Researcher: Which part of the target does the binder cover? I mean the RbsD/FucU transport protein from Actinomycetes, paired with a 65-residue minibinder. These are the starting sequences.
Target: MSPTERSPVLKGIDPVLDGDVLRALDRLGHSDRLIVADAHFPAYRLVDHVITLAVDVPRAVRAVCSVIDLDTVDAAVMMDSGAPLLDVQREILEAGALSEADASFVGRAEFYELAARAQVVLRTLEPRTWANVILSKGVTPTA
Starting binder: SIPAGIEEYRRSDDPIARKAYAAAFHKRLKALETLLRRYARDPRFADQYRTVLRVYERLKRALAQ

Predicted structure:
């Protein structure tokens, strides 16, 4: 488990982002998607490439967004809990410098369908439910 | 973020890029209308409504230009 033994950081790189994560993020093309998933998400069933991170979802999102740009229009897909925005969802949006207006909220079945198309899931230890987010890399269109 | 996308749209001189932005923005407007209806006329969620409405109106204005 050498990467998490913390050779002290690449300067300017969030220490949550070890080499495996950085490689996965680097391989994403424009409009490719990744999932940052809570502990309840069925990652291994839905996505081929799973990386486990020992943090919560907002922390992982902040780290990811420190090194990639999100799509300016379709940045995030989140789960619709049937209630107004949950505290954990607000934390996730804030971590990505997004507002509720920047995210699409979809039902569980649609979320899992979209998730199956993602390139990688970052499976976190987040214990709160409804804390999954699909992030789209890049801008479409760009100047 | 949608505000960043609006700035990119405003700065773009490429007609193909502008058309693509406009298509994406129209789709986003539909999603925002749904969210506005969710929060409409409920004082418990007035802040959420105002946040979404501000982005919605800004996006509409950008498309009119």
């Amino acid at each position: 488990m050498s990467p998490t033994e913390r050779s002290p950081v690449l300067k300017g790189i969030d220490p949550v982002l070890d080499g495996d994560v950085l490689r996965a993020l680097d391989r994403l093309g424009h409009s490719d998607r990744l999932i940052v998933a809570d502990a309840h998400f069925p990652a291994y069933r839905l996505v081929d490439h799973v990386i486990t991170l020992a943090v919560d979802v907002p922390r992982a999102v902040r780290a990811v967004c420190s090194v990639i740009d999100l799509d300016t229009v379709d940045a995030a897909v989140m789960m619709d809990s049937g209630a107004p925005l949950l505290d954990v969802q607000r934390e996730i949006l804030e971590a990505g410098a997004l507002s509720e207006a920047d995210a699409s909220f979809v039902g569980r079945a649609e979320f899992y369908e979209l998730a199956a198309r993602a390139q990688v899931v970052l499976r976190t230890l987040e214990p709160r439910t409804w804390a999954n987010v699909i992030l789209s890399k890049g801008v479409t269109p760009t100047a | 973020s949608i505000p960043a996308g609006i700035e990119e749209y405003r700065r773009s001189d490429d007609p193909i890029a502008r058309k693509a932005y406009a298509a994406a923005f129209h789709k986003r407007l539909k999603a925002l209308e749904t969210l506005l209806r969710r929060y409409a006329r409920d004082p418990r969620f007035a802040d959420q409504y105002r946040t979404v409405l501000r982005v919605y109106e800004r996006l509409k204005r950008a498309l009119a230009q």

Modeller: It covers a mixed surface: a short helix running into a strand, from Glu100 to Phe105, flanked by two loops, one around Asp71 to Asp74 and the other from Asp80 to Leu85. Acidic side chains, small nonpolar patches and exposed backbone sit close together there. The binder is three helices. Its Arg28, in the middle of helix 2, reaches the target's Asp74, Ser104 and the backbone of Val73 and Ala103. Ile2 holds one edge, near Thr72 and Asp102, while Arg38, Tyr39 and Phe45 hold the other, near Asp80, Glu100 and Pro84. Structures and outcomes alike are computed: each effect comes from how a structure prediction model rates the interface, and no experiment has confirmed any of it. Whether any of these designs really binds is unknown.

Researcher: I wonder if you could help me understand the effect of Y21W with F45I on predicted recognition of the target. In the baseline, Tyr21 on helix 2 only grazes the target's Thr72, while Phe45, in the loop after that helix, packs against Pro84.

Modeller: Predicted recognition suffers, so the baseline stays as it is. The model finds no placement it trusts for this candidate, which leaves no new contacts to read. One possible reason is that Ile45 has no aromatic ring to lay against Pro84, but the two replacements come together and the fault can't be assigned.

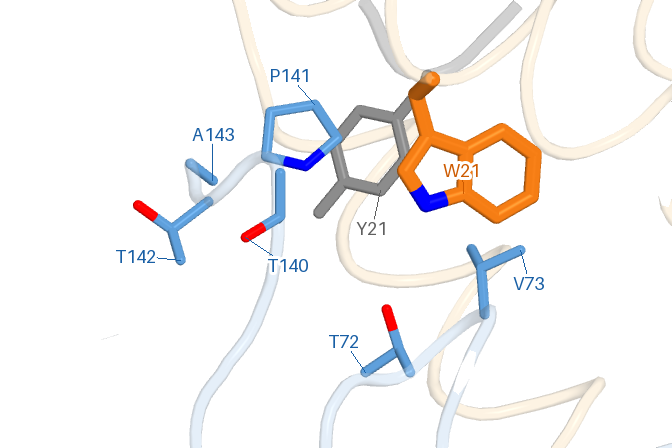
Y21W laid onto the earlier design's pose, with the old side chain gray, the new one orange and the target's Thr72, Val73, Thr140, Pro141, Thr142 and Ala143 blue. In every panel, a dashed line is a polar contact in that particular model; some don't hold up in repeat predictions, and the text doesn't count them.

Researcher: Would S1F disrupt predicted binding to the target? Ser1, at the binder's very start, lies loosely near the target's Asp71, Thr72 and Asp102.

Modeller: Yes, binding is predicted to be disrupted, and the baseline is kept. The candidate has no reliable pose. A likely reason is polarity: phenylalanine is large and nonpolar, and this corner of the target carries two acids.

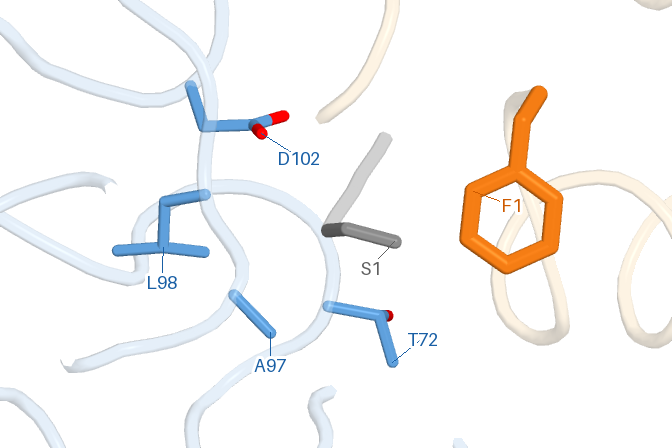
S1F laid onto the earlier design's pose, with the target's Thr72, Ala97, Leu98 and Asp102.

Researcher: What is the expected affinity change for the I2Y variant? Ile2 opens helix 1. Its backbone hydrogen-bonds to the backbone of the target's Thr72 and also to Asp102, and its side chain packs against Asp102.

Modeller: A decrease is expected, so Ile2 remains in the baseline. Again the model commits to no arrangement, and the fate of those backbone bonds is unknown. Tyrosine is bulkier than isoleucine and carries a hydroxyl, so it may simply not fit where the compact nonpolar side chain does.

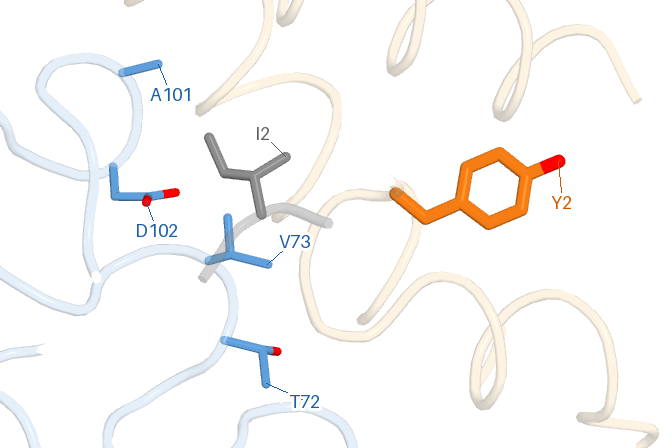
I2Y laid onto the earlier design's pose, with the target's Thr72, Val73, Ala101 and Asp102.

Researcher: Does Q48S reduce predicted binding to the target? Gln48, on helix 3, makes only slight contact with the target's Glu100.

Modeller: No, it is predicted to increase it, and by a large margin. This candidate becomes the baseline. Ser48 now hydrogen-bonds to Glu100, probably because a short hydroxyl side chain suits a carboxylate at close quarters. The rest of the interface shifts too. Ile2 gains packing on Ala101, and Arg28 gains packing on Val73 and a hydrogen bond to the backbone of Ala101. In exchange, Arg28 loses its salt bridge with Asp74, Leu35 its packing on Glu100, and Tyr39 its packing on Pro84.

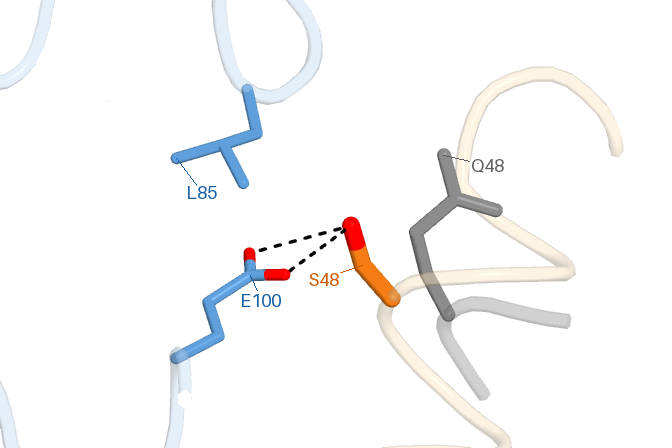
Q48S, with the target's Leu85 and Glu100.

Researcher: Does the Y21P and R38G variant outperform the new baseline at predicted binding? Tyr21 still just brushes the target's Thr72, and Arg38, further along helix 2, forms a salt bridge with Asp80.

Modeller: No, it is predicted to underperform badly, and the baseline is unchanged. No dependable pose comes out. Proline tends to break helices and glycine cannot pair with Asp80's charge, so either replacement could be responsible; the pair doesn't tell us which.

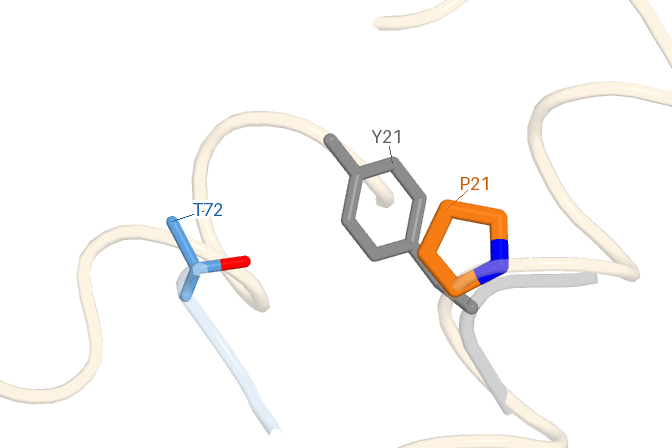
Y21P laid onto the earlier design's pose, with the target's Thr72.

Researcher: I wonder if you could help me understand the effect of S1T on predicted recognition. It is a small replacement: Ser1 sits loosely among the target's Asp71, Thr72, Ala97, Leu98 and Asp102.

Modeller: Predicted recognition suffers heavily, and Ser1 stays in the baseline. Yet Thr1 makes more contact than serine did, with a backbone-to-backbone hydrogen bond to Thr72 and packing on Asp102. Tyr21 also comes to pack on Val73, while Ile2 loses its packing on Asp102. Thr1 may be taking ground that Ile2 uses better, but the contacts don't really explain so large a drop.

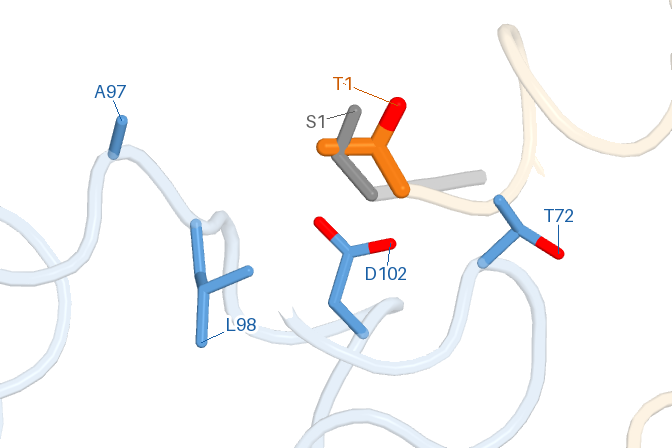
S1T, with the target's Thr72, Ala97, Leu98 and Asp102.

Researcher: Would F45Y together with S48L disrupt predicted binding? Phe45 now packs on the target's Ala83 and Pro84, and Ser48 holds its hydrogen bond to Glu100.

Modeller: Yes, binding is predicted to be strongly disrupted, so neither replacement is carried forward. The model gives no trustworthy pose. Leu48 cannot hydrogen-bond to Glu100 through its side chain, which is a plausible cause, although this candidate alone doesn't clear Tyr45.

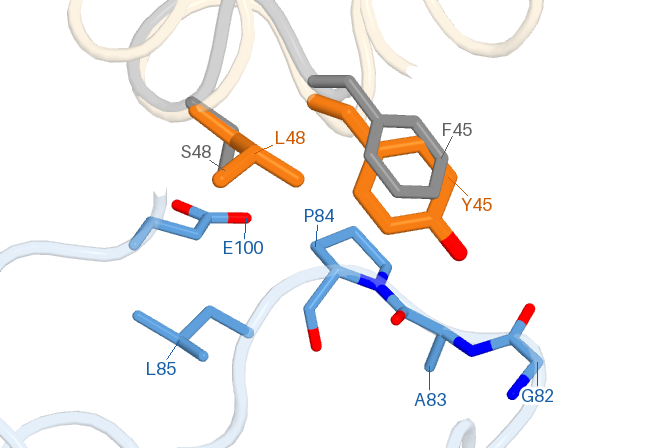
S48L and F45Y laid onto the earlier design's pose, with the target's Gly82, Ala83, Pro84, Leu85 and Glu100.

Researcher: What is the expected affinity change for A20E with A31K? Both alanines are on helix 2, and neither has a steady contact with the target.

Modeller: An increase is expected, a clear one, and the candidate becomes the baseline. Lys31 forms a salt bridge with the target's Asp74. Arg28 regains its own salt bridge with Asp74 and adds a hydrogen bond to the backbone of Asp102. Glu20 still touches nothing on the target. Placing positive charge near Asp74 is the likelier source of the gain, but the two replacements are not tested apart.

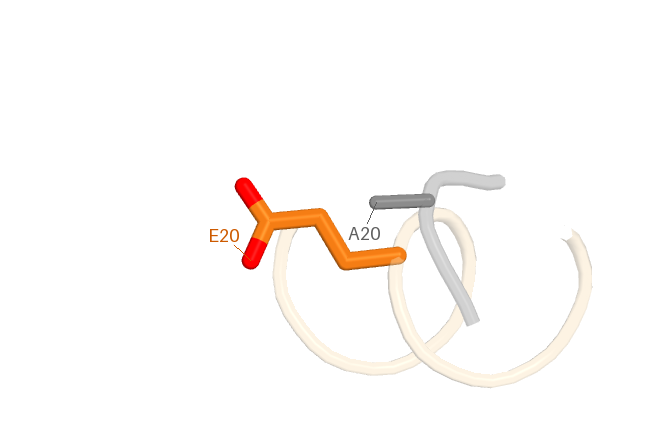
A20E, with no target residue close enough to be drawn.

Researcher: Does I2L with F45Y reduce predicted binding? Ile2 has its backbone bonds to the target's Thr72 and Asp102 and packs on Ala101 and Asp102. Phe45 packs on Ala83 and Pro84.

Modeller: Yes, it is predicted to reduce it, and the baseline keeps both original residues. Tyr45 packs on Ala83 and Pro84 just as phenylalanine did. Leu2, however, keeps only the backbone bond to Asp102, and Arg28 loses its salt bridge with Asp74. Leucine is as nonpolar as isoleucine and about the same size, so the difference in side-chain shape may be what matters.

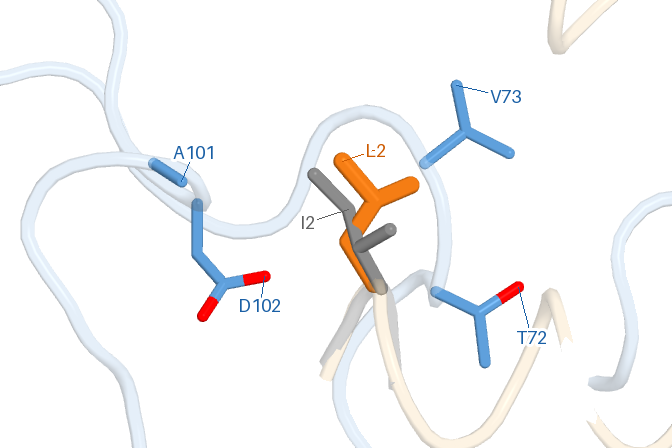
I2L, with the target's Thr72, Val73, Ala101 and Asp102.

Researcher: Does the V52A variant outperform the baseline at predicted binding? Val52, on helix 3, packs on the target's Glu100.

Modeller: No, it is predicted to underperform by a wide margin, and Val52 stays. Ala52 has no steady contact with the target, probably because its side chain is too small to reach. Losses appear elsewhere too: Ile2 no longer packs on Ala101, and Arg28 gives up both its packing on Asp102 and its hydrogen bond to that residue's backbone.

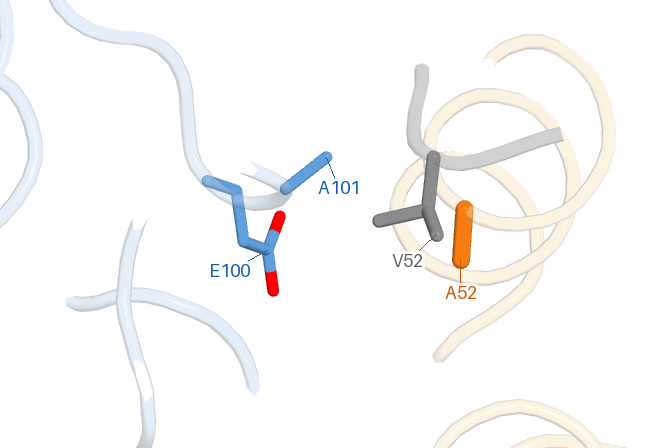
V52A, with the target's Glu100 and Ala101.

Researcher: I wonder if you could help me understand the effect of R28F on predicted recognition. Arg28 is the busiest residue in the baseline. Its side chain hydrogen-bonds to the backbone of the target's Val73, Ala101, Asp102 and Ala103 and to Ser104, forms a salt bridge with Asp74, and packs on Val73 and Asp102.

Modeller: Predicted recognition suffers severely, and the baseline retains Arg28. No convincing pose is found. Phenylalanine has neither the charge nor the hydrogen-bonding groups to replace what arginine does, which is the likely reason.

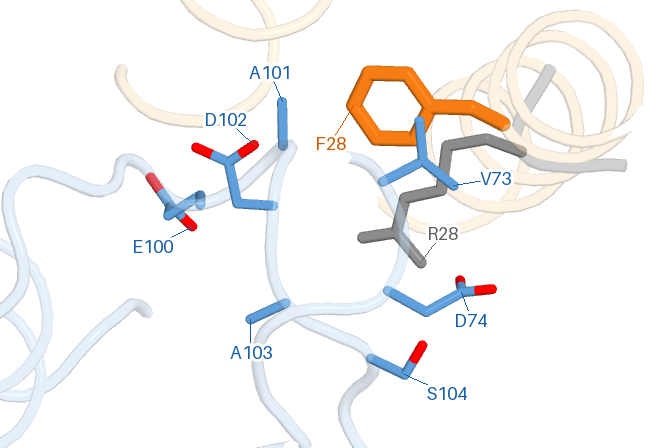
R28F laid onto the earlier design's pose, with the target's Val73, Asp74, Glu100, Ala101, Asp102, Ala103 and Ser104.

Researcher: Would G5W disrupt predicted binding? Gly5, on helix 1, comes only lightly near the target's Thr72.

Modeller: Yes, binding is predicted to be badly disrupted, so Gly5 remains. Trp5 does find partners, packing on Thr72 and Pro141, and Lys27 begins to pack on Val73. But Ile2 loses its backbone bond with Thr72, Phe25 its packing on Val73, and Arg28 its hydrogen bond to the backbone of Asp102. The likely reason is bulk: the large side chain seems to push better contacts aside.

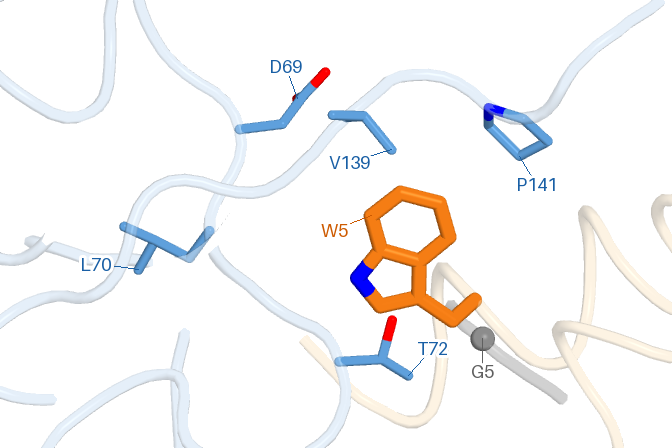
G5W, with the target's Asp69, Leu70, Thr72, Val139 and Pro141.

Researcher: What is the expected affinity change for R28L with V55A? Arg28 has the same wide set of polar contacts as before, and Val55, on helix 3, packs on the target's Ala101.

Modeller: A large decrease is expected, and the baseline doesn't move. The candidate yields no pose worth reading. Leucine, like phenylalanine, cannot supply arginine's charge or hydrogen bonds, so Leu28 is a likely cause. How much Ala55 adds is not isolated.

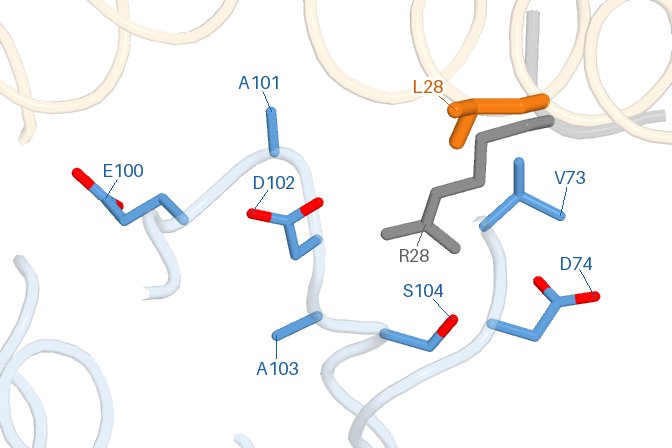
R28L laid onto the earlier design's pose, with the target's Val73, Asp74, Glu100, Ala101, Asp102, Ala103 and Ser104.

Researcher: Does F45Y on its own reduce predicted binding? Phe45 is packing on the target's Ala83 and Pro84.

Modeller: No, predicted binding holds at about the same level. With nothing gained, the baseline keeps phenylalanine. Tyr45 packs on the same two residues, presumably because it keeps the aromatic ring. This also makes Tyr45 a less likely culprit in the two earlier pairs that contained it.

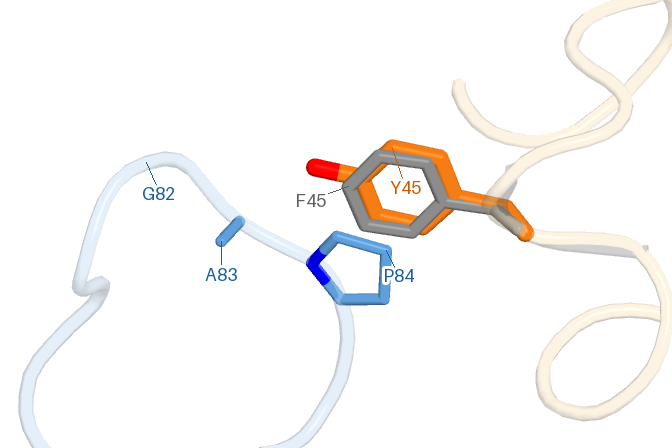
F45Y, with the target's Gly82, Ala83 and Pro84.

Researcher: Does the L35M variant outperform the baseline at predicted binding? Leu35, on helix 2, has only light contact with the target's Glu100, Ala103 and Phe105.

Modeller: Yes, it is predicted to outperform it clearly, and it becomes the baseline. Met35 packs on Glu100 and Phe105, perhaps because its longer, flexible nonpolar chain follows that surface more closely. There is a cost: Tyr21 loses packing on Pro141, and Arg28 loses both its packing on Asp102 and its hydrogen bond to that backbone.

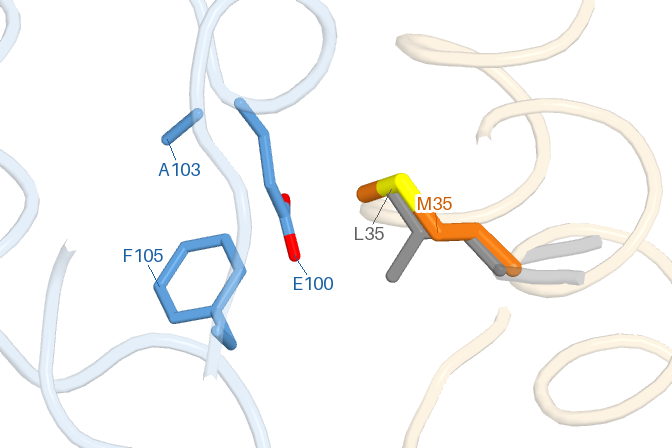
L35M, with the target's Glu100, Ala103 and Phe105.

Researcher: I wonder if you could help me understand the effect of F45G with S48R on predicted recognition. Phe45 packs on the target's Ala83 and Pro84, and Ser48 hydrogen-bonds to Glu100.

Modeller: Predicted recognition suffers greatly, and both residues stay in the baseline. The model reaches no firm pose. Glycine has no side chain to pack, and arginine is far larger than serine, so a gap and a crowd are both possible. Arg48's charge is opposite to Glu100's, so charge alone doesn't account for the result.

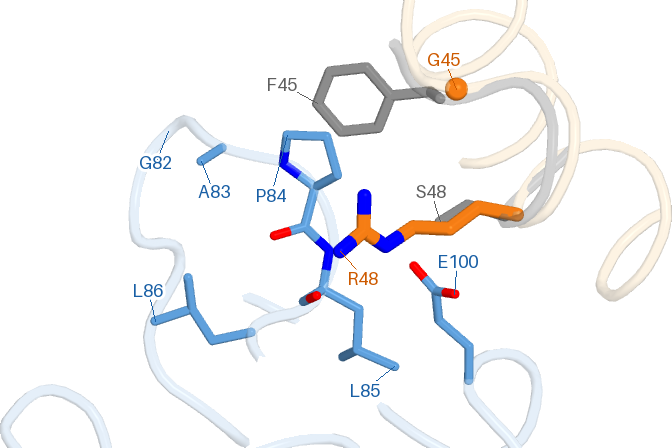
S48R and F45G laid onto the earlier design's pose, with the target's Gly82, Ala83, Pro84, Leu85, Leu86 and Glu100.

Researcher: Would Y39F with S48E disrupt predicted binding? Tyr39, on helix 2, and Ser48 both hydrogen-bond to the target's Glu100.

Modeller: Yes, binding is predicted to be heavily disrupted, and the baseline stands. No pose earns confidence. Phe39 lacks the hydroxyl, and Glu48 sets a negative charge beside another, so both replacements look unfavorable for Glu100. Their shares can't be separated.

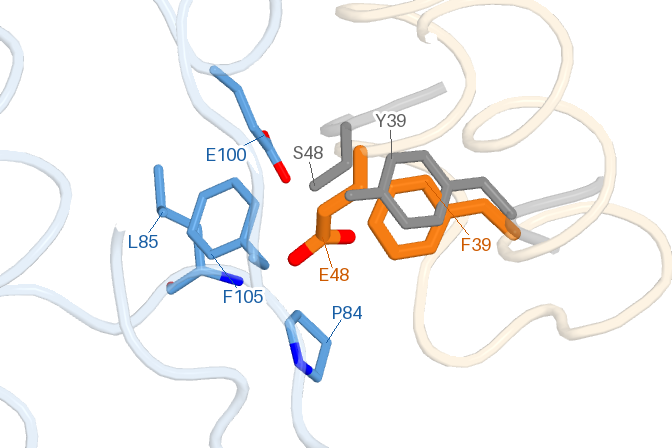
S48E and Y39F laid onto the earlier design's pose, with the target's Pro84, Leu85, Glu100 and Phe105.

Researcher: What is the expected affinity change for I2A? Ile2 still has its backbone bonds to the target's Thr72 and Asp102 and its packing on Ala101 and Asp102.

Modeller: A large decrease is expected, so Ile2 is retained. Ala2 has no steady contact with the target, and Arg28 loses its salt bridge with Asp74 and its hydrogen bond to the backbone of Val73. The small side chain probably offers too little nonpolar surface to hold this end of the helix in place.

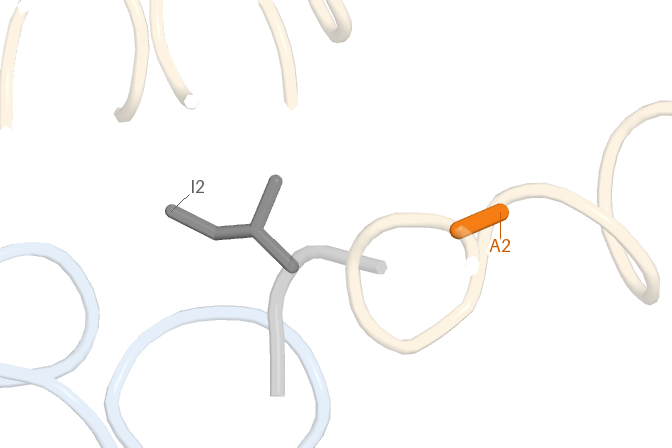
I2A, with the old binder laid onto the new pose and no target residue close enough to be drawn.

Researcher: Which sequence is the overall best, then?

Modeller: It is the baseline that now carries Q48S, A20E, A31K and L35M, predicted to bind far better than the starting design.
Final binder: SIPAGIEEYRRSDDPIARKEYAAAFHKRLKKLETMLRRYARDPRFADSYRTVLRVYERLKRALAQ

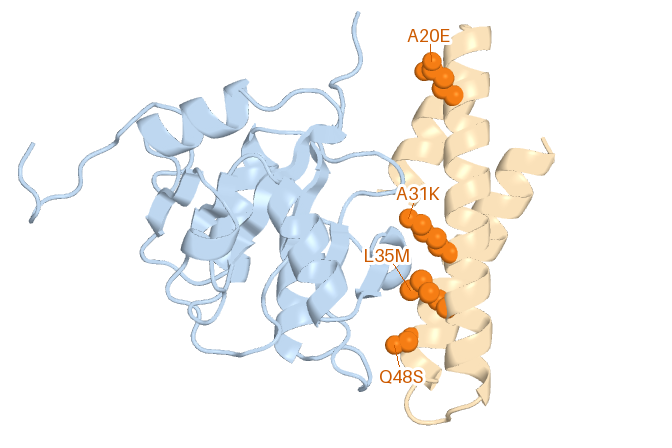
The whole final complex, with the target pale blue, the binder pale orange and the side chains that differ from the start shown as orange spheres.

Researcher: What does this target want from a binder?

Modeller: The predictions favor a long, positively charged side chain at the center. Arg28 serves Asp74, Ser104 and the exposed backbone together, and neither nonpolar substitute is tolerated, though leucine was tried only alongside V55A. Lys31 adds a second positive charge near Asp74, and Arg38 pairs with Asp80; the evidence for each comes from a paired change.

Glu100 favors small or well-placed hydroxyls. Ser48 is preferred to glutamine, and the candidates with leucine, arginine or glutamate there all fare far worse, though each carries a second replacement. Tyr39 also bonds to Glu100, but its hydroxyl is never tested alone. Beside them, Met35 suits the nonpolar side of the Glu100 and Phe105 surface better than leucine.

At the edges, shape and size count. Position 2 favors isoleucine: alanine and tyrosine are both predicted to be worse, and leucine is too in its pair. Val52 should not shrink to alanine. Position 45 favors an aromatic ring against Ala83 and Pro84, with phenylalanine and tyrosine about equal; isoleucine and glycine appear only in poorer pairs.

What to avoid is bulk near Thr72, as with tryptophan at position 5, and changes to Ser1, where even threonine is costly for reasons the contacts leave unclear. New contacts are no guarantee of a gain: Trp5 and Thr1 both make them, and both are predicted to weaken binding.